Biochemist: The target is a cupin type-2 domain-containing protein, possibly just one domain of it, and the binder is a 77-residue minibinder.

Target sequence: MTDKKMTMASAVAAVALVSTSSPLASEAITIAHAGSQPAIVGAPDRFTGSVRVEDSFKATAPATVGGATVTFEPGARTAWHSHPLGQTLIVTSGVGLVQMWGGPLQEIRSGDTVWIPPGVKHWHGASPQNGMSHIAFSESVEGKSVDWLEQVTDAQYSSQEAKGQQ

Starting binder sequence: SSEKEKEAMKEIVEILKEAKKNPKITPLQTFGRAYYVITQKLPPSERKKFVKKLYKEIKKLGSPTAEKVYRLLMRPF

Folding the sequences together gives this model.
Amino acid sequence: MTDKKMTMASAVAAVALVSTSSPLASEAITIAHAGSQPAIVGAPDRFTGSVRVEDSFKATAPATVGGATVTFEPGARTAWHSHPLGQTLIVTSGVGLVQMWGGPLQEIRSGDTVWIPPGVKHWHGASPQNGMSHIAFSESVEGKSVDWLEQVTDAQYSSQEAKGQQ
Amino acid sequence: SSEKEKEAMKEIVEILKEAKKNPKITPLQTFGRAYYVITQKLPPSERKKFVKKLYKEIKKLGSPTAEKVYRLLMRPF
Repeated sequence: MTDKKMTMASAVAAVALVSTSSPLASEAITIAHAGSQPAIVGAPDRFTGSVRVEDSFKATAPATVGGATVTFEPGARTAWHSHPLGQTLIVTSGVGLVQMWGGPLQEIRSGDTVWIPPGVKHWHGASPQNGMSHIAFSESVEGKSVDWLEQVTDAQYSSQEAKGQQ
Repeated sequence: SSEKEKEAMKEIVEILKEAKKNPKITPLQTFGRAYYVITQKLPPSERKKFVKKLYKEIKKLGSPTAEKVYRLLMRPF
């Protein structure tokens, strides 16, 4: 036997087996890419004017948060409505308006975060001159996140304070 | 405190009375308003007990909306 022996090969460094846990399939991070679903035209019993609803999302239990990106053309707005656990808006572009029942008309702009408290009757939408987009977030109680009420009339939309009939 | 509890009770009873008088005010809207009063005025440890005390006022109103609001308020606390 004239073969070169690999006397150094016996000193192979022991590699410690590091136990790693793999995440469950239910634990995977998921990504819903923007624009991967068709836009939905805002329903005429819930909106006035031209509205698009895009990129809707809903967390899985035990979380209840859900939302969407909503884009309003100038003059477009929601009906009066409320959220049992409140609503957050993050304005992403343009010039919008928000108003609680009996309260002042308030302007909102790109970068603003808007908090509407639980049960507050309100509306939001674009200004008369500029479109507006926002992300909306709300939570559910017993599977319900919103209570849609009457349309915002043209008179109410133009008013500095929401006054009138209930 | 006893003062905050009394204020919360008074405010919620008025919310419930308003909803009883106005059929356009929904149980879900009424729940949201009552829930907010409770969370803003009472610490977490007092809320369930308060909702049970509120039931006496709800029974006096005799309103289906108020009964539904009670059932909803019992769940998050």

Which part of the target concerns us?

Structural biologist: A mostly loop-built surface that includes Pro84 and Leu85, the stretch from Pro117 to Lys121, and Val141 to Val146. Neighboring strands add Ser82, Trp115, Asp147 and Leu149. Every structure and binding outcome here is a prediction from a modeled interface, with nothing measured.

Biochemist: The starting design is the current lead. Does tryptophan in place of its Leu28, with valine in place of Gly32, reduce how well it holds onto the target?

Structural biologist: Yes, the predicted hold is reduced. Both mutations add bulk to the binder's second helix, but neither the starting design nor this variant has a reliable placement on the target, so there are no contacts to explain the drop.

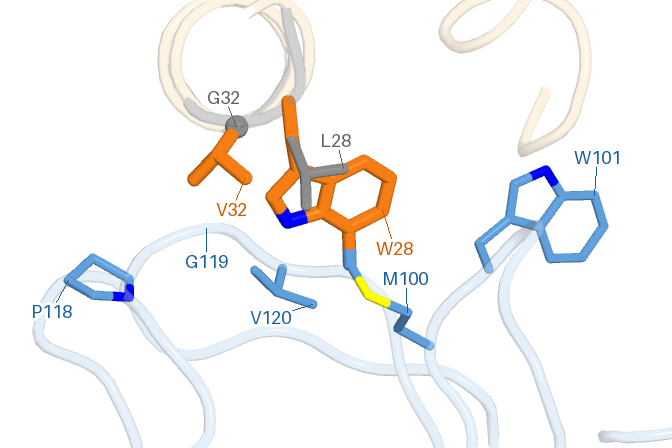
Tryptophan in place of Leu28 and valine in place of Gly32, with the old binder laid onto the new pose near target Trp101, Pro118 and Gly119; old side chains are gray, new ones orange and target residues blue. Each close-up shows one of several predicted models, with close polar atoms joined by dashes; the text counts only contacts that most of the models share.

Biochemist: Does serine in place of Thr26, with glutamate in place of Gln29, impair binding?

Structural biologist: Yes, predicted binding is impaired. The binder loses a methyl group in a loop and gains a negative charge on the second helix. Its position is still uncertain, so the cause is too, and we keep the starting design.

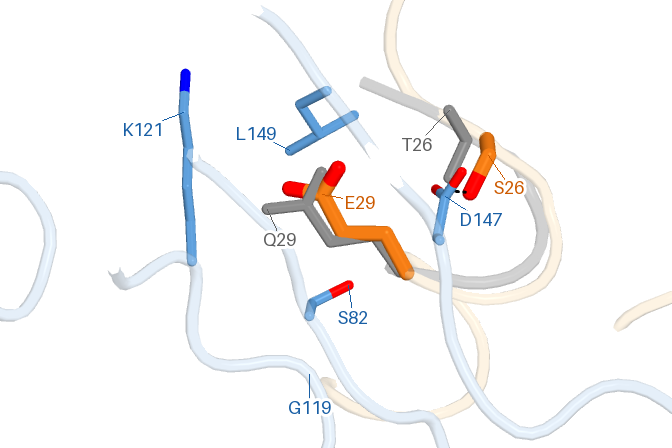
Glutamate in place of Gln29 and serine in place of Thr26, with target Ser82, Lys121, Asp147 and Leu149.

Biochemist: Is aspartate in place of Lys24, with methionine in place of Gln29, likely to hurt the interaction?

Structural biologist: No, it is predicted to help greatly. The binder now settles into a credible pose, with Met29 resting against the target's Lys121 and Leu149. A flexible, nonpolar side chain plausibly suits that leucine and the lysine's hydrocarbon stem better than an amide does. Asp24, in a loop, makes no lasting contact, though its share cannot be separated out. This variant becomes the current lead.

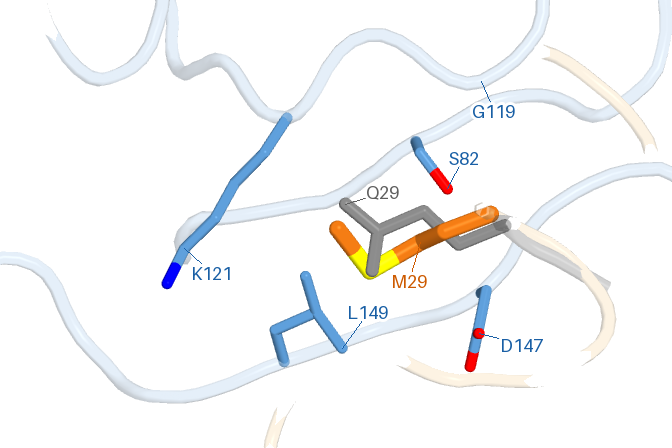
Methionine in place of Gln29, with target Ser82, Gly119, Lys121, Asp147 and Leu149.

Biochemist: Does the hold weaken with leucine in place of Phe31, phenylalanine in place of Tyr35 and isoleucine in place of Tyr36?

Structural biologist: Yes, the modeled hold is far weaker. In the current lead, these second-helix rings cover a nonpolar patch of the target: Phe31 lies against Pro84, Leu85 and Val141, Tyr35 against Leu85 and Pro118, and Tyr36 against Pro117 and Pro118. The variant has no dependable pose. Aromatic faces stack well on prolines, so losing rings may be the trouble, but no single mutation can be blamed.

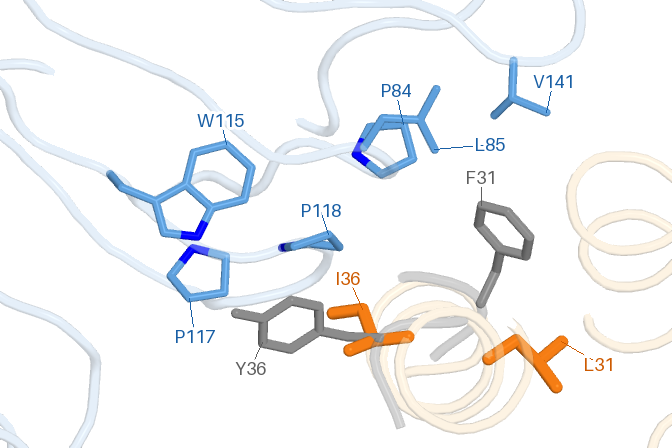
Leucine in place of Phe31 and isoleucine in place of Tyr36, with the variant laid onto the earlier design's pose beside target Pro84, Leu85, Pro117 and Pro118.

Biochemist: Is binding impaired by methionine in place of Phe31 and phenylalanine in place of Tyr36?

Structural biologist: Yes, severely, according to the prediction, and again the binder cannot be placed with confidence. Methionine lacks the flat face that Phe31 offers the target's Pro84 and Leu85, while phenylalanine keeps the ring at position 36 but drops its hydroxyl. Either loss could matter. Simply staying hydrophobic at both positions seems insufficient.

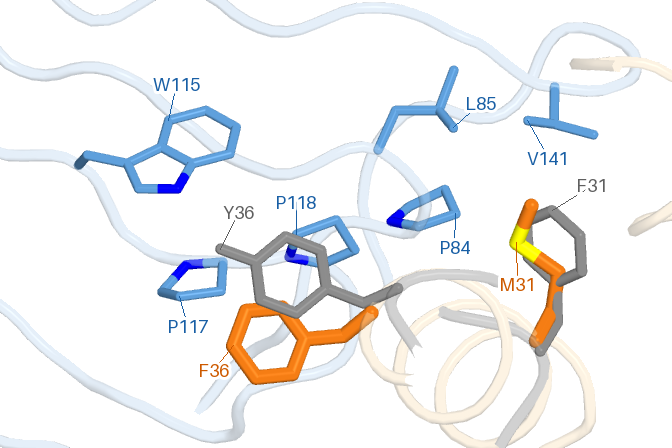
Phenylalanine in place of Tyr36 and methionine in place of Phe31, with target Pro84, Leu85, Trp115, Pro117 and Pro118.

Biochemist: Would phenylalanine in place of Tyr35, glutamine in place of Arg75 and isoleucine in place of Pro76 hurt the interaction?

Structural biologist: No, together they should help, by the prediction. Phe35 covers the target's Leu85 and Pro118 as tyrosine did. On the fourth helix, Ile76 reaches Leu85, whereas proline had no consistent contact. Arg75's packing and salt bridge with target Glu142 give way to a glancing touch from glutamine, but the binder's Arg71 takes up the bridge. Met29 also loses its packing against Lys121. The added nonpolar contact at position 76 may explain the gain, though it is not isolated. All three mutations enter the current lead.

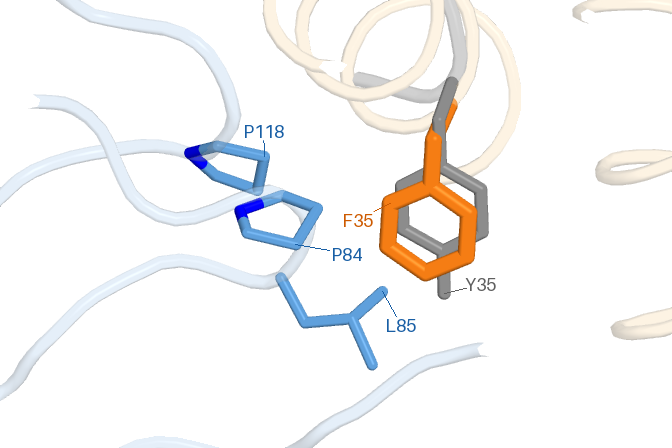
Phenylalanine in place of Tyr35, with target Pro84, Leu85 and Pro118.

Biochemist: Does valine in place of Leu28 loosen the binder's hold?

Structural biologist: Yes, the predicted hold is much looser. Leu28 nestles against the target's Pro84, Lys144 and Asp147, and with valine there is no trustworthy pose. Valine is shorter, branches next to the backbone and is less comfortable in a helix, so it probably cannot fill the same space. This time the loss belongs to one mutation.

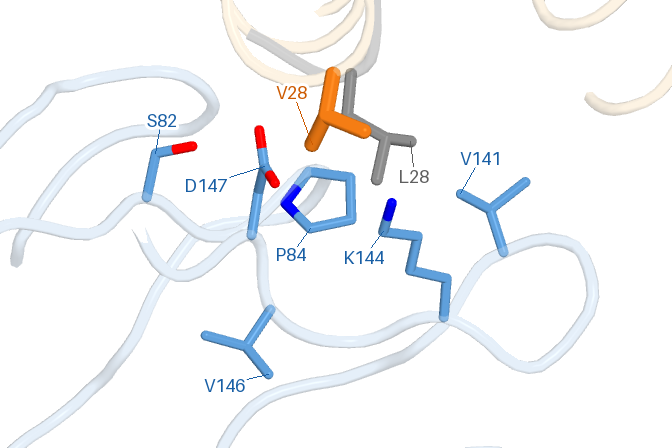
Valine in place of Leu28, with target Pro84, Lys144, Val146 and Asp147.

Biochemist: Does histidine in place of Met29 impair binding?

Structural biologist: Yes, computed binding is badly impaired. In the current lead, Met29 only grazes the target's Ser82, Gly119, Lys121, Asp147 and Leu149. Histidine forms a hydrogen bond to Ser82, and the binder's Lys68 gains a salt bridge with Glu142, so the contacts alone would not suggest a loss. Perhaps a rigid polar ring fits poorly here, or shedding its water costs more than the new bond repays.

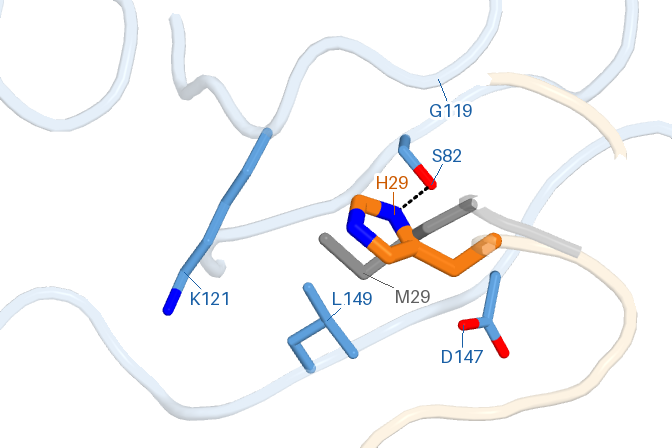
Histidine in place of Met29, with target Ser82, Gly119, Lys121, Asp147 and Leu149.

Biochemist: Is tyrosine in place of Phe35 likely to hurt the interaction?

Structural biologist: No, the prediction is that it helps. Both rings lie on the target's Leu85 and Pro118, so the contacts do not reveal why the hydroxyl is preferred. The result does suggest that the earlier triple mutation gained through positions 75 and 76, in spite of the phenylalanine. Tyr35 is restored in the current lead, alongside Gln75 and Ile76.

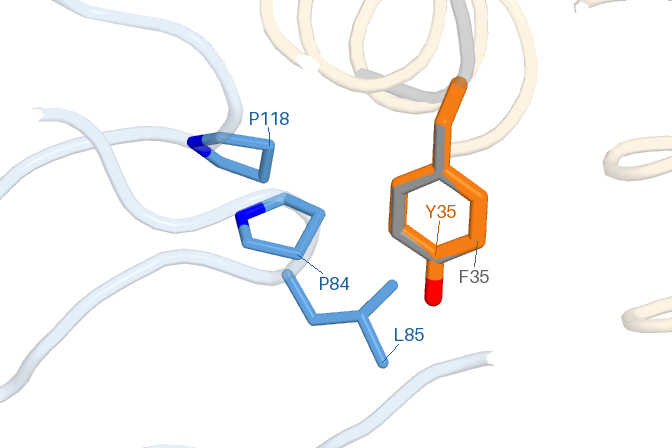
Tyrosine in place of Phe35, with target Pro84, Leu85 and Pro118.

Biochemist: Do serine in place of Lys49 and lysine in place of Pro64 reduce the hold?

Structural biologist: Yes, the modeled hold is reduced. Position 49 is on the third helix and position 64 on the fourth, and neither engages the target steadily before or after. Any effect is presumably indirect, and the current lead stays.

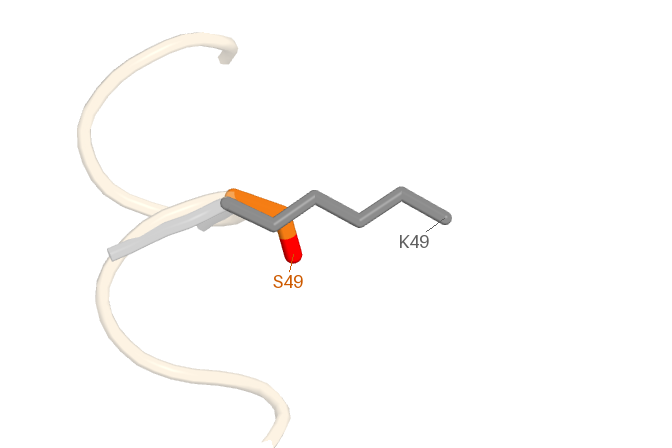
Serine in place of Lys49, with no target residue near enough to be drawn.

Biochemist: Does serine in place of Lys49 impair binding on its own?

Structural biologist: No, predicted binding is left about the same, as fits a position with no regular target contact. That points to the lysine at position 64, or the combination, as the source of the previous drop. The serine is not carried forward.

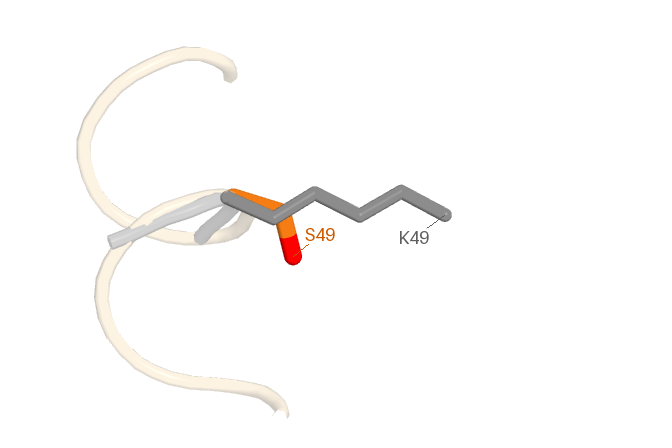
Serine in place of Lys49 as a single mutation, with no target residue in drawing range.

Biochemist: Would leucine in place of Met29 hurt the interaction?

Structural biologist: Yes, it is expected to hurt a great deal. Met29 sits against the target's Leu149 in the current lead, while the leucine variant finds no convincing pose. Since both residues are nonpolar, shape is the likely issue: methionine's long, unbranched chain may bend into a space that a forked side chain cannot enter.

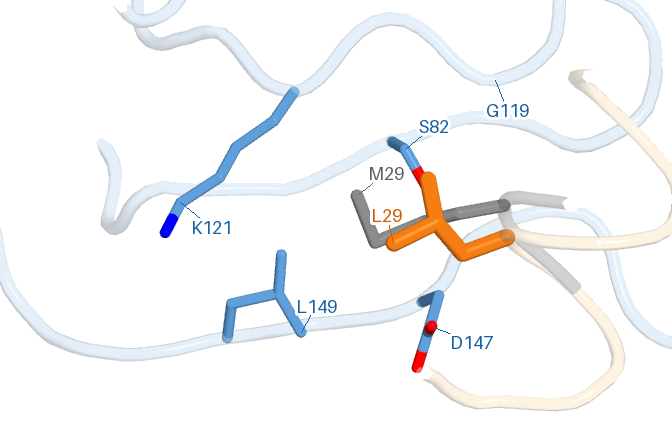
Leucine in place of Met29, with target Ser82, Gly119, Lys121, Asp147 and Leu149.

Biochemist: Is the hold reduced by glutamine in place of Arg47, lysine in place of Pro64 and glycine in place of Gln75?

Structural biologist: No, the predicted hold is essentially unaffected. Position 47, on the third helix, and position 64 stay clear of lasting contact, and glycine gives up only Gln75's light brush with the target's Val141 and Glu142. Lysine at position 64 is tolerated in this company, so it is not always harmful. The current lead is unchanged.

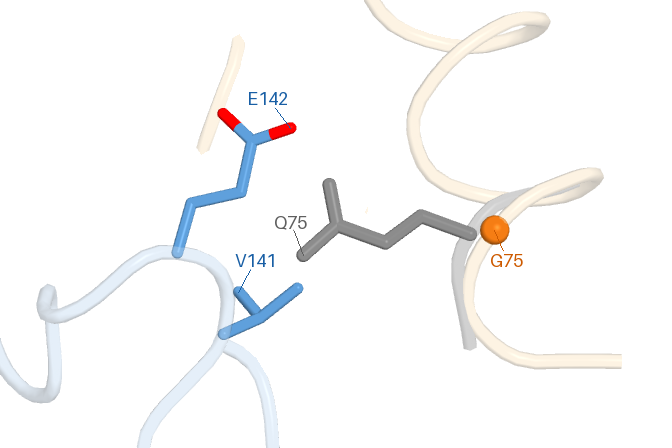
Glycine in place of Gln75, with target Val141 and Glu142.

Biochemist: Do glutamate in place of Asp24, glutamine in place of Met29 and glutamine in place of Tyr36 impair binding?

Structural biologist: Yes, modeled binding falls sharply. Position 24 still has no stable contact. Gln29 merely skims the target around Leu149, where methionine was seated. Tyr36 had a hydrogen bond to the target's Trp115 and covered Pro117 and Pro118, but glutamine keeps only Pro118. The thinner packing at both positions probably contributes, in unknown proportions.

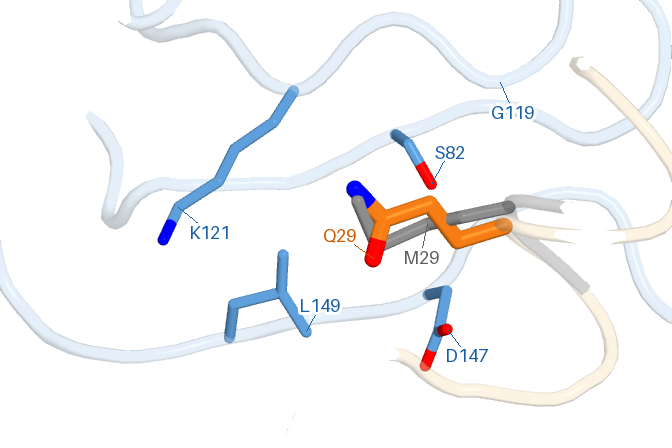
Glutamine in place of Met29, with target Ser82, Gly119, Lys121, Asp147 and Leu149.

Biochemist: Are tyrosine in place of Leu28, glutamate in place of Met29 and methionine in place of Tyr36 likely to hurt the interaction?

Structural biologist: Yes, the predicted harm is large, and no reliable pose remains. Tyrosine may be too bulky where Leu28 meets the target's Pro84 and Asp147. Glutamate brings charge to where Met29 meets Leu149, and methionine cannot reproduce Tyr36's ring or its bond to Trp115. Any of these could be responsible.

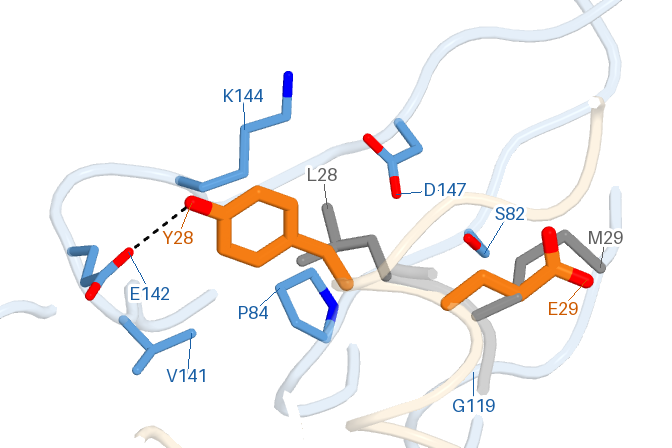
Tyrosine in place of Leu28 and glutamate in place of Met29, with target Ser82, Pro84, Lys144 and Asp147.

Biochemist: Which design comes out best overall?

Structural biologist: The current lead, with aspartate in place of Lys24, methionine in place of Gln29, glutamine in place of Arg75 and isoleucine in place of Pro76. It is predicted to bind far better than the starting design, through a confidently modeled interface.

Final binder sequence: SSEKEKEAMKEIVEILKEAKKNPDITPLMTFGRAYYVITQKLPPSERKKFVKKLYKEIKKLGSPTAEKVYRLLMQIF

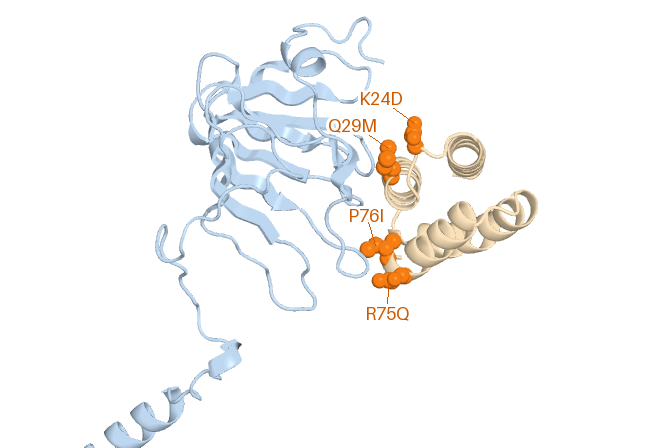
The whole final complex, with the target pale blue, the binder pale orange and side chains that differ from the start as orange spheres.

Biochemist: What does this target want from a binder?

Structural biologist: The predictions favor a helix that lays well-fitted nonpolar and aromatic side chains across the target's proline-rich loops. Single mutations support leucine at binder position 28 against Pro84 and Asp147, methionine at 29 against Leu149, and tyrosine at 35 over Leu85 and Pro118. Phe31, on Pro84, Leu85 and Val141, and Tyr36, on Pro117 and Pro118 with its hydrogen bond to Trp115, also look worth keeping, though they only change in combinations.

Around that core, the binder's Ile76 adds cover on Leu85, and Arg71 pairs with Glu142 while Leu72 leans on it. Thr26 hydrogen-bonds to Asp147 and Arg33 rests on Gly119. Positions 47, 49 and 75 appear more forgiving. The predictions argue against shortening Leu28, putting a branched or polar residue at 29, or stripping the rings from 31 and 36, and they caution that a new hydrogen bond need not make up for a poorer fit.